# Side-chain changes in a minibinder against the immunity protein CdiI

The target is CdiI, an immunity protein from Gammaproteobacteria. The site spans several strands and their neighbouring loops, combining hydrophobic side chains with many acidic ones.

Target sequence, possibly one domain of the protein: MFGIFSKGEPVSMEGELVQPSSIVINDYEEELHLPLSYWDIKDYKNSWLKSLGEGLSNKTHSALAVSMYEPEKTNFIFTWVLYFEDEKVYVQNNVIFLEECHGFSPENINKFIESRTTHDGDGMKISEWHTDLNSVLDFYHSLNN

Starting binder, 63 residues with three helices: LEKATPEEREIMINQAKKIAEKIIRLAEKLERDGNFEKLEFIEIQIVMIKFQGGIFGFLAEFL

Predicted complex (target, then binder):
């Protein structure tokens, strides 16, 4: 199973409107709160749809942004990245730092994702989950109206 | 948290620490560069980190 799912209605937290949500990766589940000051939920889903469409078509990767603000104001973006390797899909957290990404826009988010690694530059393990291609395809199709 | 093994949790915490160090260095650079609009926006972003789970939630402990 794979997806990012809304959990109830938007709420105000510390003066900011957010959408409580969860990411599900098979038997792993994690809480998310998506900021709604710039993107609404439809904007997030449209971005995920485009990102997944590219990664599935190119058999590479897809970044799913979960913390979007105005690109000219934000310093970093929290993402979940899917790496497609045949019927297996590896999933990692990734933080995009905008100062390192010249020419960034939400439409080219996948361009700034590097190839999958299991260890960082210091040789430390990176957290990674896995799921199957069919679970990701089911989520992808659910993003269409 | 409760669904992660101790080893998985340690890996997540180590990643969160590295992300936090990078955010701190970015804030220091923005201050040196006089980019006070982006420096102020980091504080908004840090507040929202506190409401995340997993690695992003551990990140708040280092900021």
């Amino acid at each position: 199973m794979f997806g990012i799912f809304s959990k109830g209605e938007p709420v105000s937290m510390e003066g900011e409107l957010v959408q409580p949500s969860s990411i599900v990766i098979n038997d792993y589940e994690e809480e998310l709160h998506l900021p709604l000051s710039y993107w609404d939920i439809k904007d997030y889903k449209n971005s995920w749809l485009k990102s997944l469409g590219e990664g599935l078509s190119n058999k590479t990767h897809s970044a799913l942004a979960v913390s979007m603000y105005e690109p000219e104001k934000t310093n970093f973006i929290f993402t979940w990245v899917l790496y497609f390797e045949d019927e297996k899909v590896y999933v990692q957290n990734n933080v995009i730092f905008l100062e390192e990404c010249h020419g960034f826009s939400p439409e080219n988010i996948n361009k700034f994702i590097e190839s999958r690694t299991t260890h960082d530059g210091d040789g430390m393990k990176i957290s990674e989950w896995h799921t199957d291609l069919n679970s990701v395809l089911d989520f992808y199709h659910s993003l269409n109206n | 948290l409760e669904k992660a093994t101790p080893e998985e949790r340690e890996i997540m915490i180590n990643q969160a620490k590295k992300i936090a160090e990078k955010i701190i260095r970015l804030a220091e650079k923005l201050e040196r560069d006089g980019n006070f609009e982006k420096l102020e926006f980091i504080e908004i972003q840090i507040v929202m980190i506190k409401f995340q789970g997993g690695i992003f939630g551990f990140l708040a402990e280092f900021l």

All structures and outcomes here are model predictions rather than experimental findings. Each step alters the parent, meaning the best design so far, and every change is in the binder.

## M12S and F41W

How do M12S and F41W alter the way the binder recognises the target? Predicted recognition is essentially unchanged, so the parent stays. In helix 1, serine replaces a methionine that only grazes the target and forms a hydrogen bond to target S127. In helix 2, tryptophan meets the same target residues as phenylalanine, Y69, K73 and T74, so the larger ring finds no new partner.

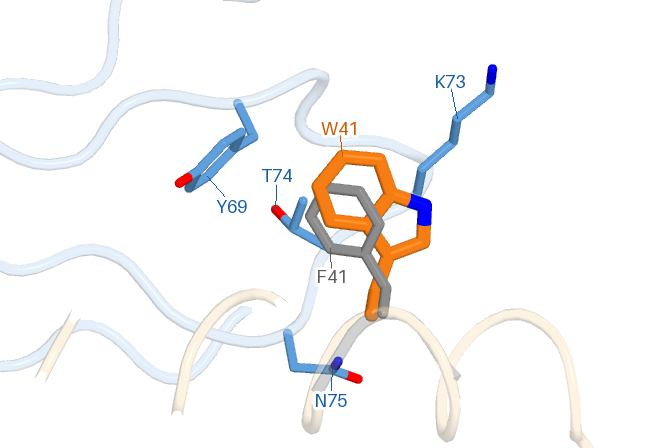
F41W beside target Y69, K73, T74 and N75, with the old side chain gray, the new one orange and target residues blue. The close-ups each come from a single predicted structure, whose polar contacts are dashed; the text follows the consensus of the predictions, so the two can differ.

## Q15M

Is Q15M harmful or helpful to the complex? Neither: it is predicted to be roughly neutral and is not kept. Methionine preserves this helix 1 position's packing against target I126 and S127 but loses the hydrogen bonds to S127. Those bonds may add little, or nonpolar contact may compensate.

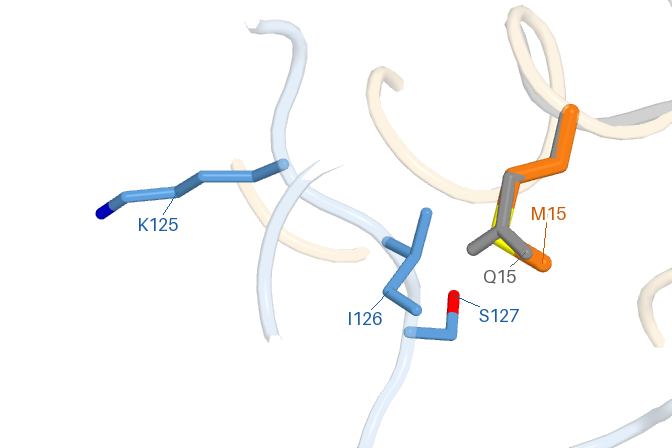
Q15M near target K125, I126 and S127.

## K29H and Q52N

What do K29H and Q52N do to binding? They leave predicted binding about the same, and the parent stands. Histidine in helix 1 gives up a salt bridge to target E99. In the binder's loop, N52 keeps the hydrogen bond to the backbone of target H33, adds one to its side chain and packs against target L32, while binder F51 loses its bond to H33. Gains and losses may cancel.

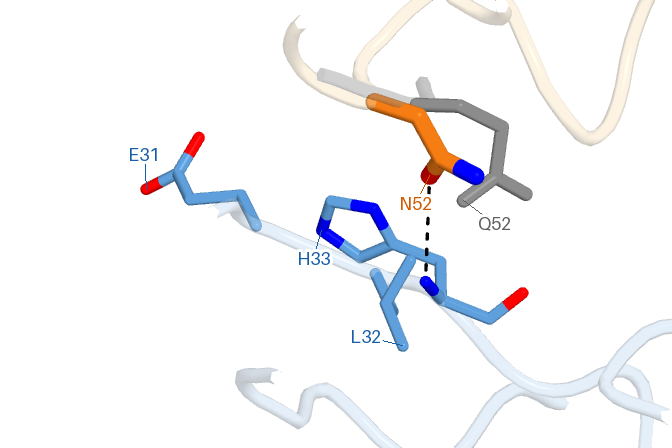
Q52N beside target E31, L32 and H33.

## I23M and L26Q

How do I23M and L26Q, both in helix 1, affect recognition? Predicted recognition worsens, and both are dropped. M23 retains target F76 and F97 and also reaches F78, while Q26 stays against target E99 but leaves N75. A flexible methionine or a polar glutamine may suit this partly aromatic surface less well than the branched originals, though the step cannot separate them.

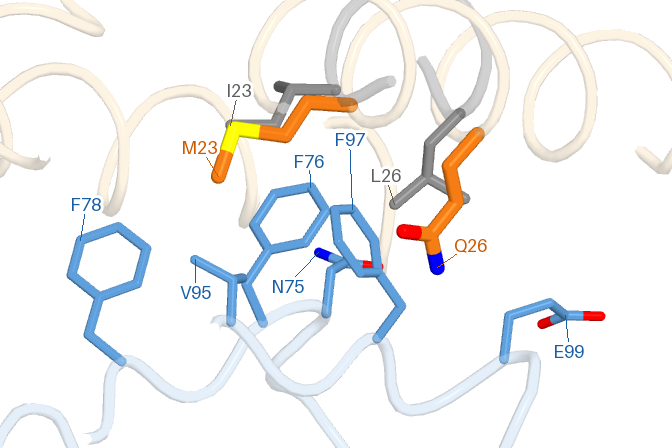
I23M and L26Q with target N75, F76, F78, V95, F97 and E99.

## F41Q and I42L

Do F41Q and I42L harm or help the complex? They are predicted to help, and this design becomes the parent. In helix 2, Q41 keeps target Y69 but gives up K73 and T74, while L42 adds target F76 to the existing contact with N75. Leucine's different branching may fit the aromatic ring better, and it generally favors helices, but neither change is tested alone.

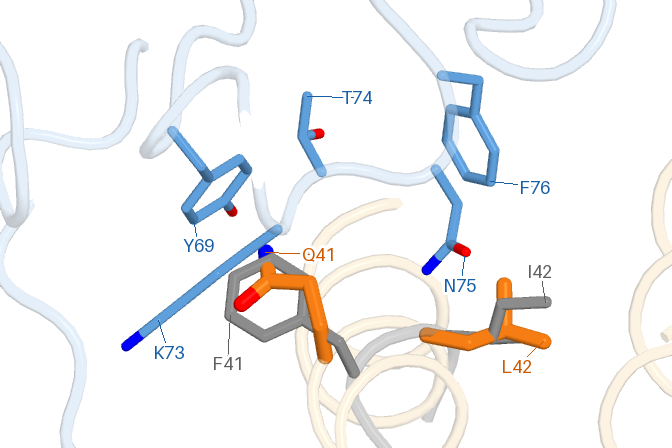
F41Q and I42L against target Y69, K73, T74, N75 and F76.

## V47R

What does V47R do to binding? Computed binding hardly moves, so the parent is retained. Arginine in helix 2 lies against target E14, as valine does, and adds a salt bridge to target E16. The charges match, but the cost of shedding water and ordering a long side chain may offset the attraction.

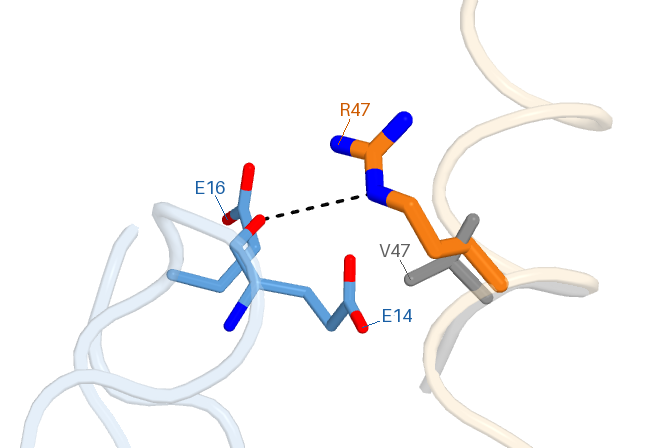
V47R beside target E14 and E16.

## I44V

How does I44V alter recognition? It makes no clear difference in the prediction and is set aside. The smaller valine still touches target E16 and Y69 from helix 2, suggesting that isoleucine's extra carbon contributes little.

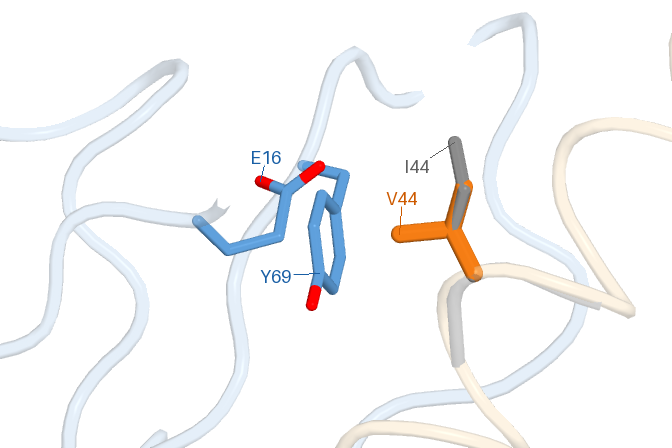
I44V near target E16 and Y69.

## M12Y and L26S

Are M12Y and L26S harmful or helpful? The pair is predicted to be very harmful and is discarded. In helix 1, Y12 turns glancing contacts into packing against target S127 and W129. S26 trades packing against target N75 for a hydrogen bond to E99, and binder K38 loses its bond to the backbone of target T74. As with L26Q, a polar replacement for leucine accompanies a decline, although the bulky tyrosine could also be responsible.

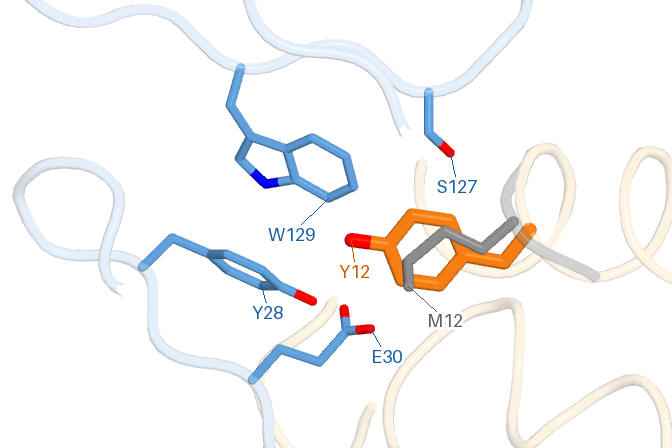
M12Y among target Y28, E30, S127 and W129.

## E2R and V47R

What do E2R and V47R do to binding? They enhance predicted binding, and both pass into the new parent. Near the binder's N-terminus, E2 has no lasting contact, whereas R2 forms a salt bridge with target D27, packs against D27 and Y28, and makes backbone hydrogen bonds with D27 and E29. Binder L1 settles against target V24 and D27, and R47 again pairs with target E16.

Since V47R alone is neutral on the same parent, the gain points to E2R, by itself or together with R47. Reversing the charge plausibly lets the terminus lie along this acidic stretch.

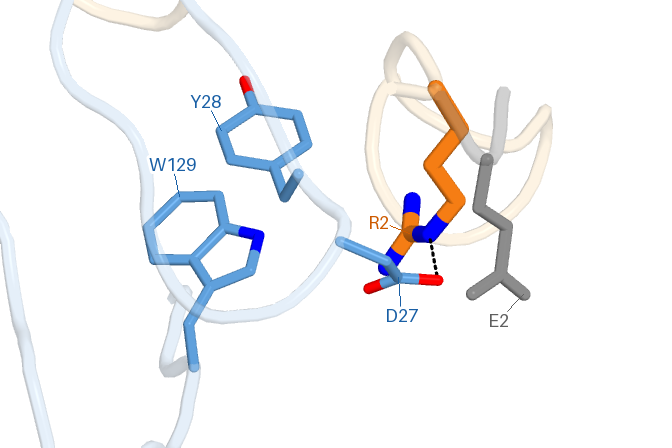
E2R with target D27, Y28 and W129.

## Q41F and I44F

How do Q41F and I44F affect recognition? Modelled recognition stays level, and neither is kept. In helix 2, F41 adds target T74 to its contacts and F44 adds target Y69, while binder Q45 loses its packing against that tyrosine. The rings seem to redistribute contact without improving it.

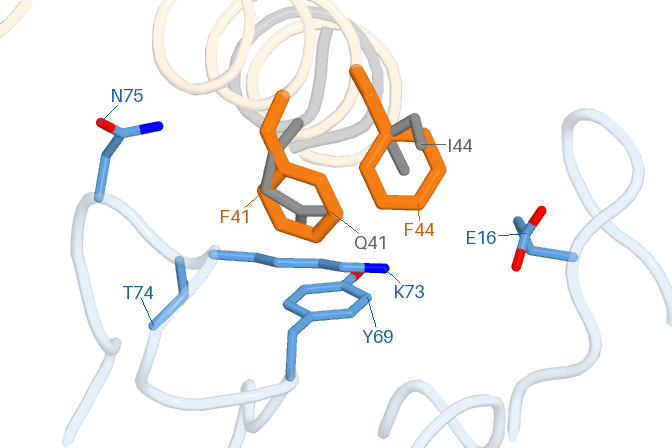
Q41F and I44F beside target E16, Y69, K73, T74 and N75.

## I44F

Is I44F alone harmful or helpful? Neither, according to the prediction, so the parent remains. F44 keeps target E16 and gains Y69, but binder Q41 loses Y69 and binder R47 loses its salt bridge to E16. With the previous step, this suggests that position 41 accepts either glutamine or phenylalanine, indirectly favoring I42L as the source of the gain from F41Q and I42L.

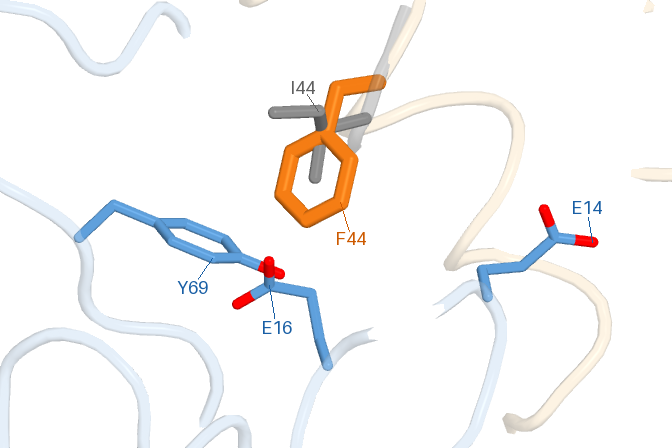
I44F near target E14, E16 and Y69.

## I19L

What does I19L do to binding? It leaves expected binding much as it is and is not carried forward. Leucine in helix 1 keeps target V95 and reaches F97, while binder L59 slips off target F78. Either isomer appears to suit this hydrophobic patch.

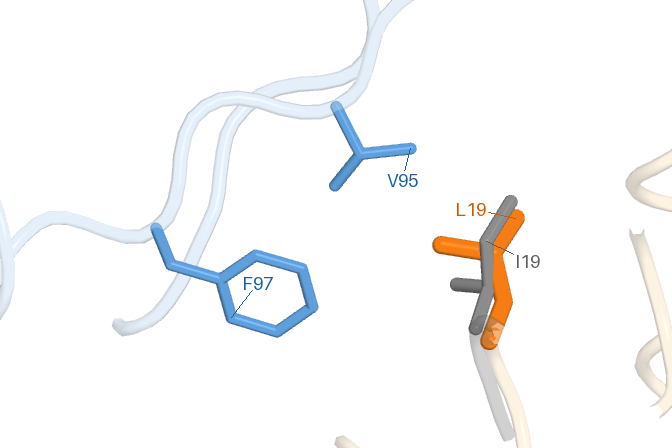
I19L against target V95 and F97.

## P6E

How does P6E alter recognition? Predicted recognition is about the same, and the parent stays. Neither proline nor glutamate makes a stable target contact from this early position in helix 1, which may explain the indifference.

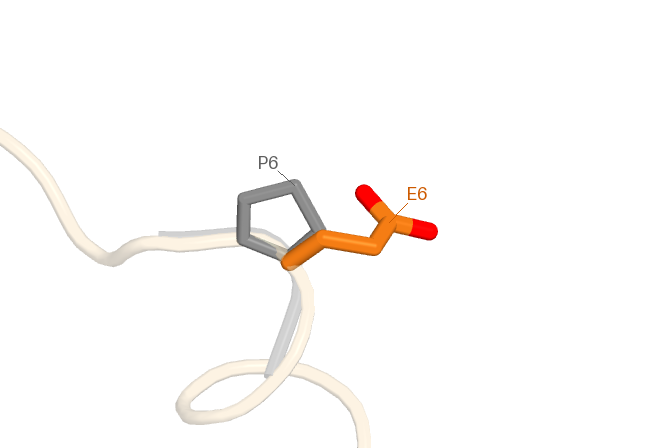
P6E, with no target residue near enough to be drawn.

## I55L

Does I55L harm or help the complex? It helps in the prediction and joins the parent. Both side chains rest against target N93 from helix 3, so the direct contact does not explain the gain. Nearby, binder Q52 gains target F78 and binder F56 gains target V95, hinting that leucine lets its neighbours sit more snugly.

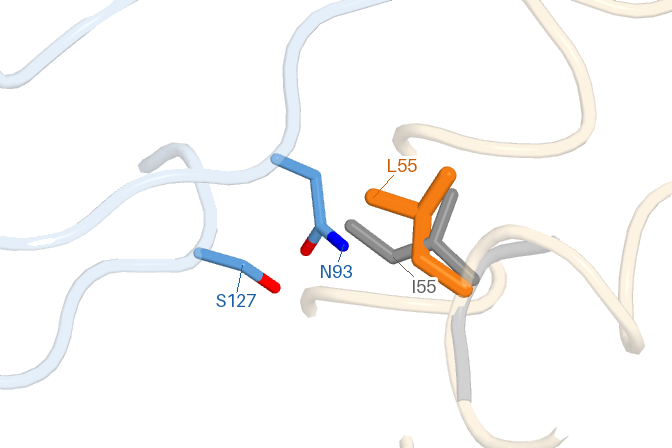
I55L with target N93 and S127.

## I23F and Q45L

What do I23F and Q45L do to binding? They severely impair predicted binding and are rejected. From helix 2, Q45 forms hydrogen bonds with target T74 and N75 and with the backbone of N75 and F76. Leucine packs against target F76 and F78 but supplies none of those bonds. In helix 1, F23 adds target F78 to F76 and F97. Losing the polar network is a likely cause, though crowding by the new ring may contribute.

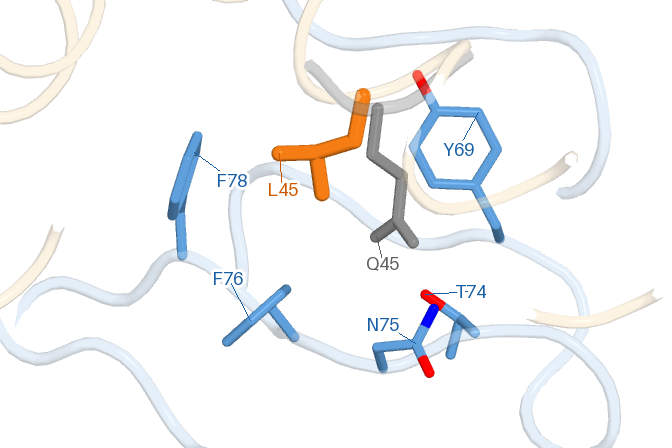
Q45L among target Y69, T74, N75, F76 and F78.

## K3D and I44F

How do K3D and I44F affect recognition? Computed recognition shows no real shift, so neither is adopted. In the binder's N-terminal loop, lysine and aspartate both merely brush target Y28, with aspartate also skimming E29. F44 again gains target Y69 as binder Q41 loses it, and binder E37 loses its salt bridge to target K73.

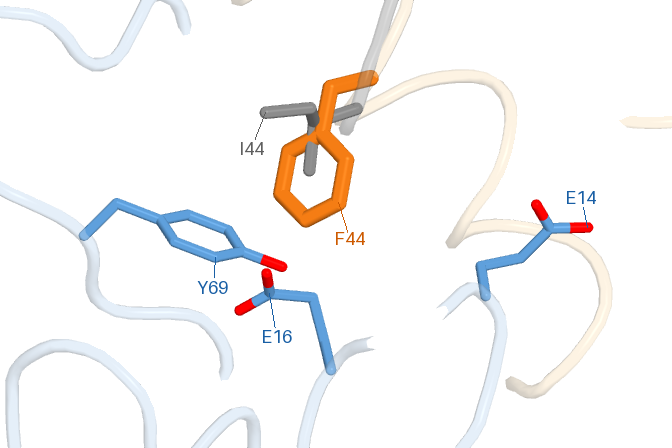
I44F beside target E14, E16 and Y69.

## I11V and L59S

Are I11V and L59S harmful or helpful? They are predicted to be harmful, and the parent stands. V11 in helix 1 keeps target K125 and I126 and adds S127, although binder E7 loses its salt bridge to K125. In helix 3, serine abandons leucine's contact with target F78. Removing that hydrophobic cover may be costly, but neither change is isolated.

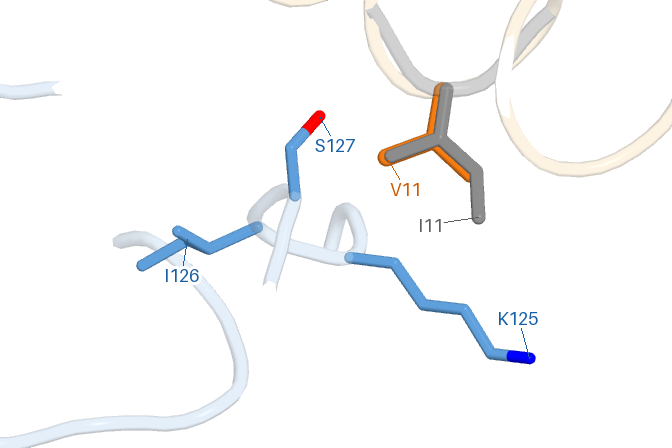
I11V near target K125, I126 and S127.

## I44F and G53H

What do I44F and G53H do to binding? Predicted binding is roughly unchanged, and they are not kept. F44 once more takes over target Y69 from binder Q41. In the binder's loop, histidine replaces glycine's backbone-to-backbone bond to target E31 with packing and another hydrogen bond to that residue, apparently an even trade.

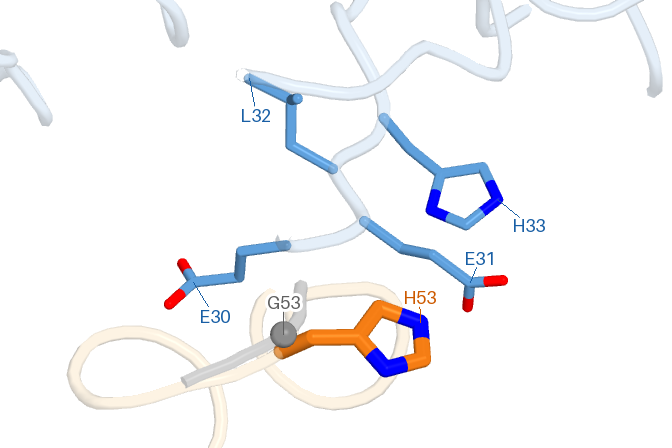
G53H beside target E30, E31, L32 and H33.

## The best design and what the target favors

The best design carries E2R, F41Q, I42L, V47R and I55L. It is predicted to bind far better than the start, and its interface is modelled with confidence.

Final sequence: LRKATPEEREIMINQAKKIAEKIIRLAEKLERDGNFEKLEQLEIQIRMIKFQGGLFGFLAEFL

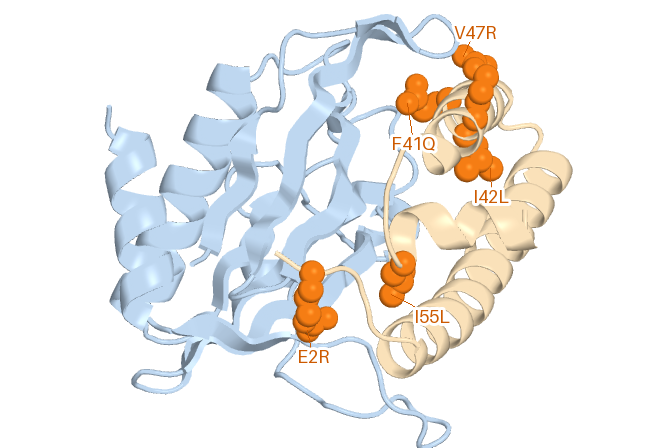
The whole final complex, with the target pale blue, the binder pale orange and side chains that differ from the start as orange spheres.

The predictions favor a hydrophobic centre, with binder I19, I23, L42, I49, F56 and L59 covering target F76, F78, V95 and F97, and leucine at binder position 55 beside target N93. Alongside it, they favor keeping binder Q45, whose amide bonds to the target's T74 to F76 segment. Around the edge, positive side chains meet acidic ones: binder R2 with target D27, K18 with D120 and D122, K22 with E100, and R47 with E16. Of these, R2 has the clearest support.

Binder positions 6, 15, 19 and 44 tolerate the replacements tried, and an extra contact alone does not assure a predicted gain. The changes to avoid, each seen only in a pair, are polar residues at binder positions 26 and 59, larger side chains at 23 and leucine at 45, with M12Y and I11V also under suspicion.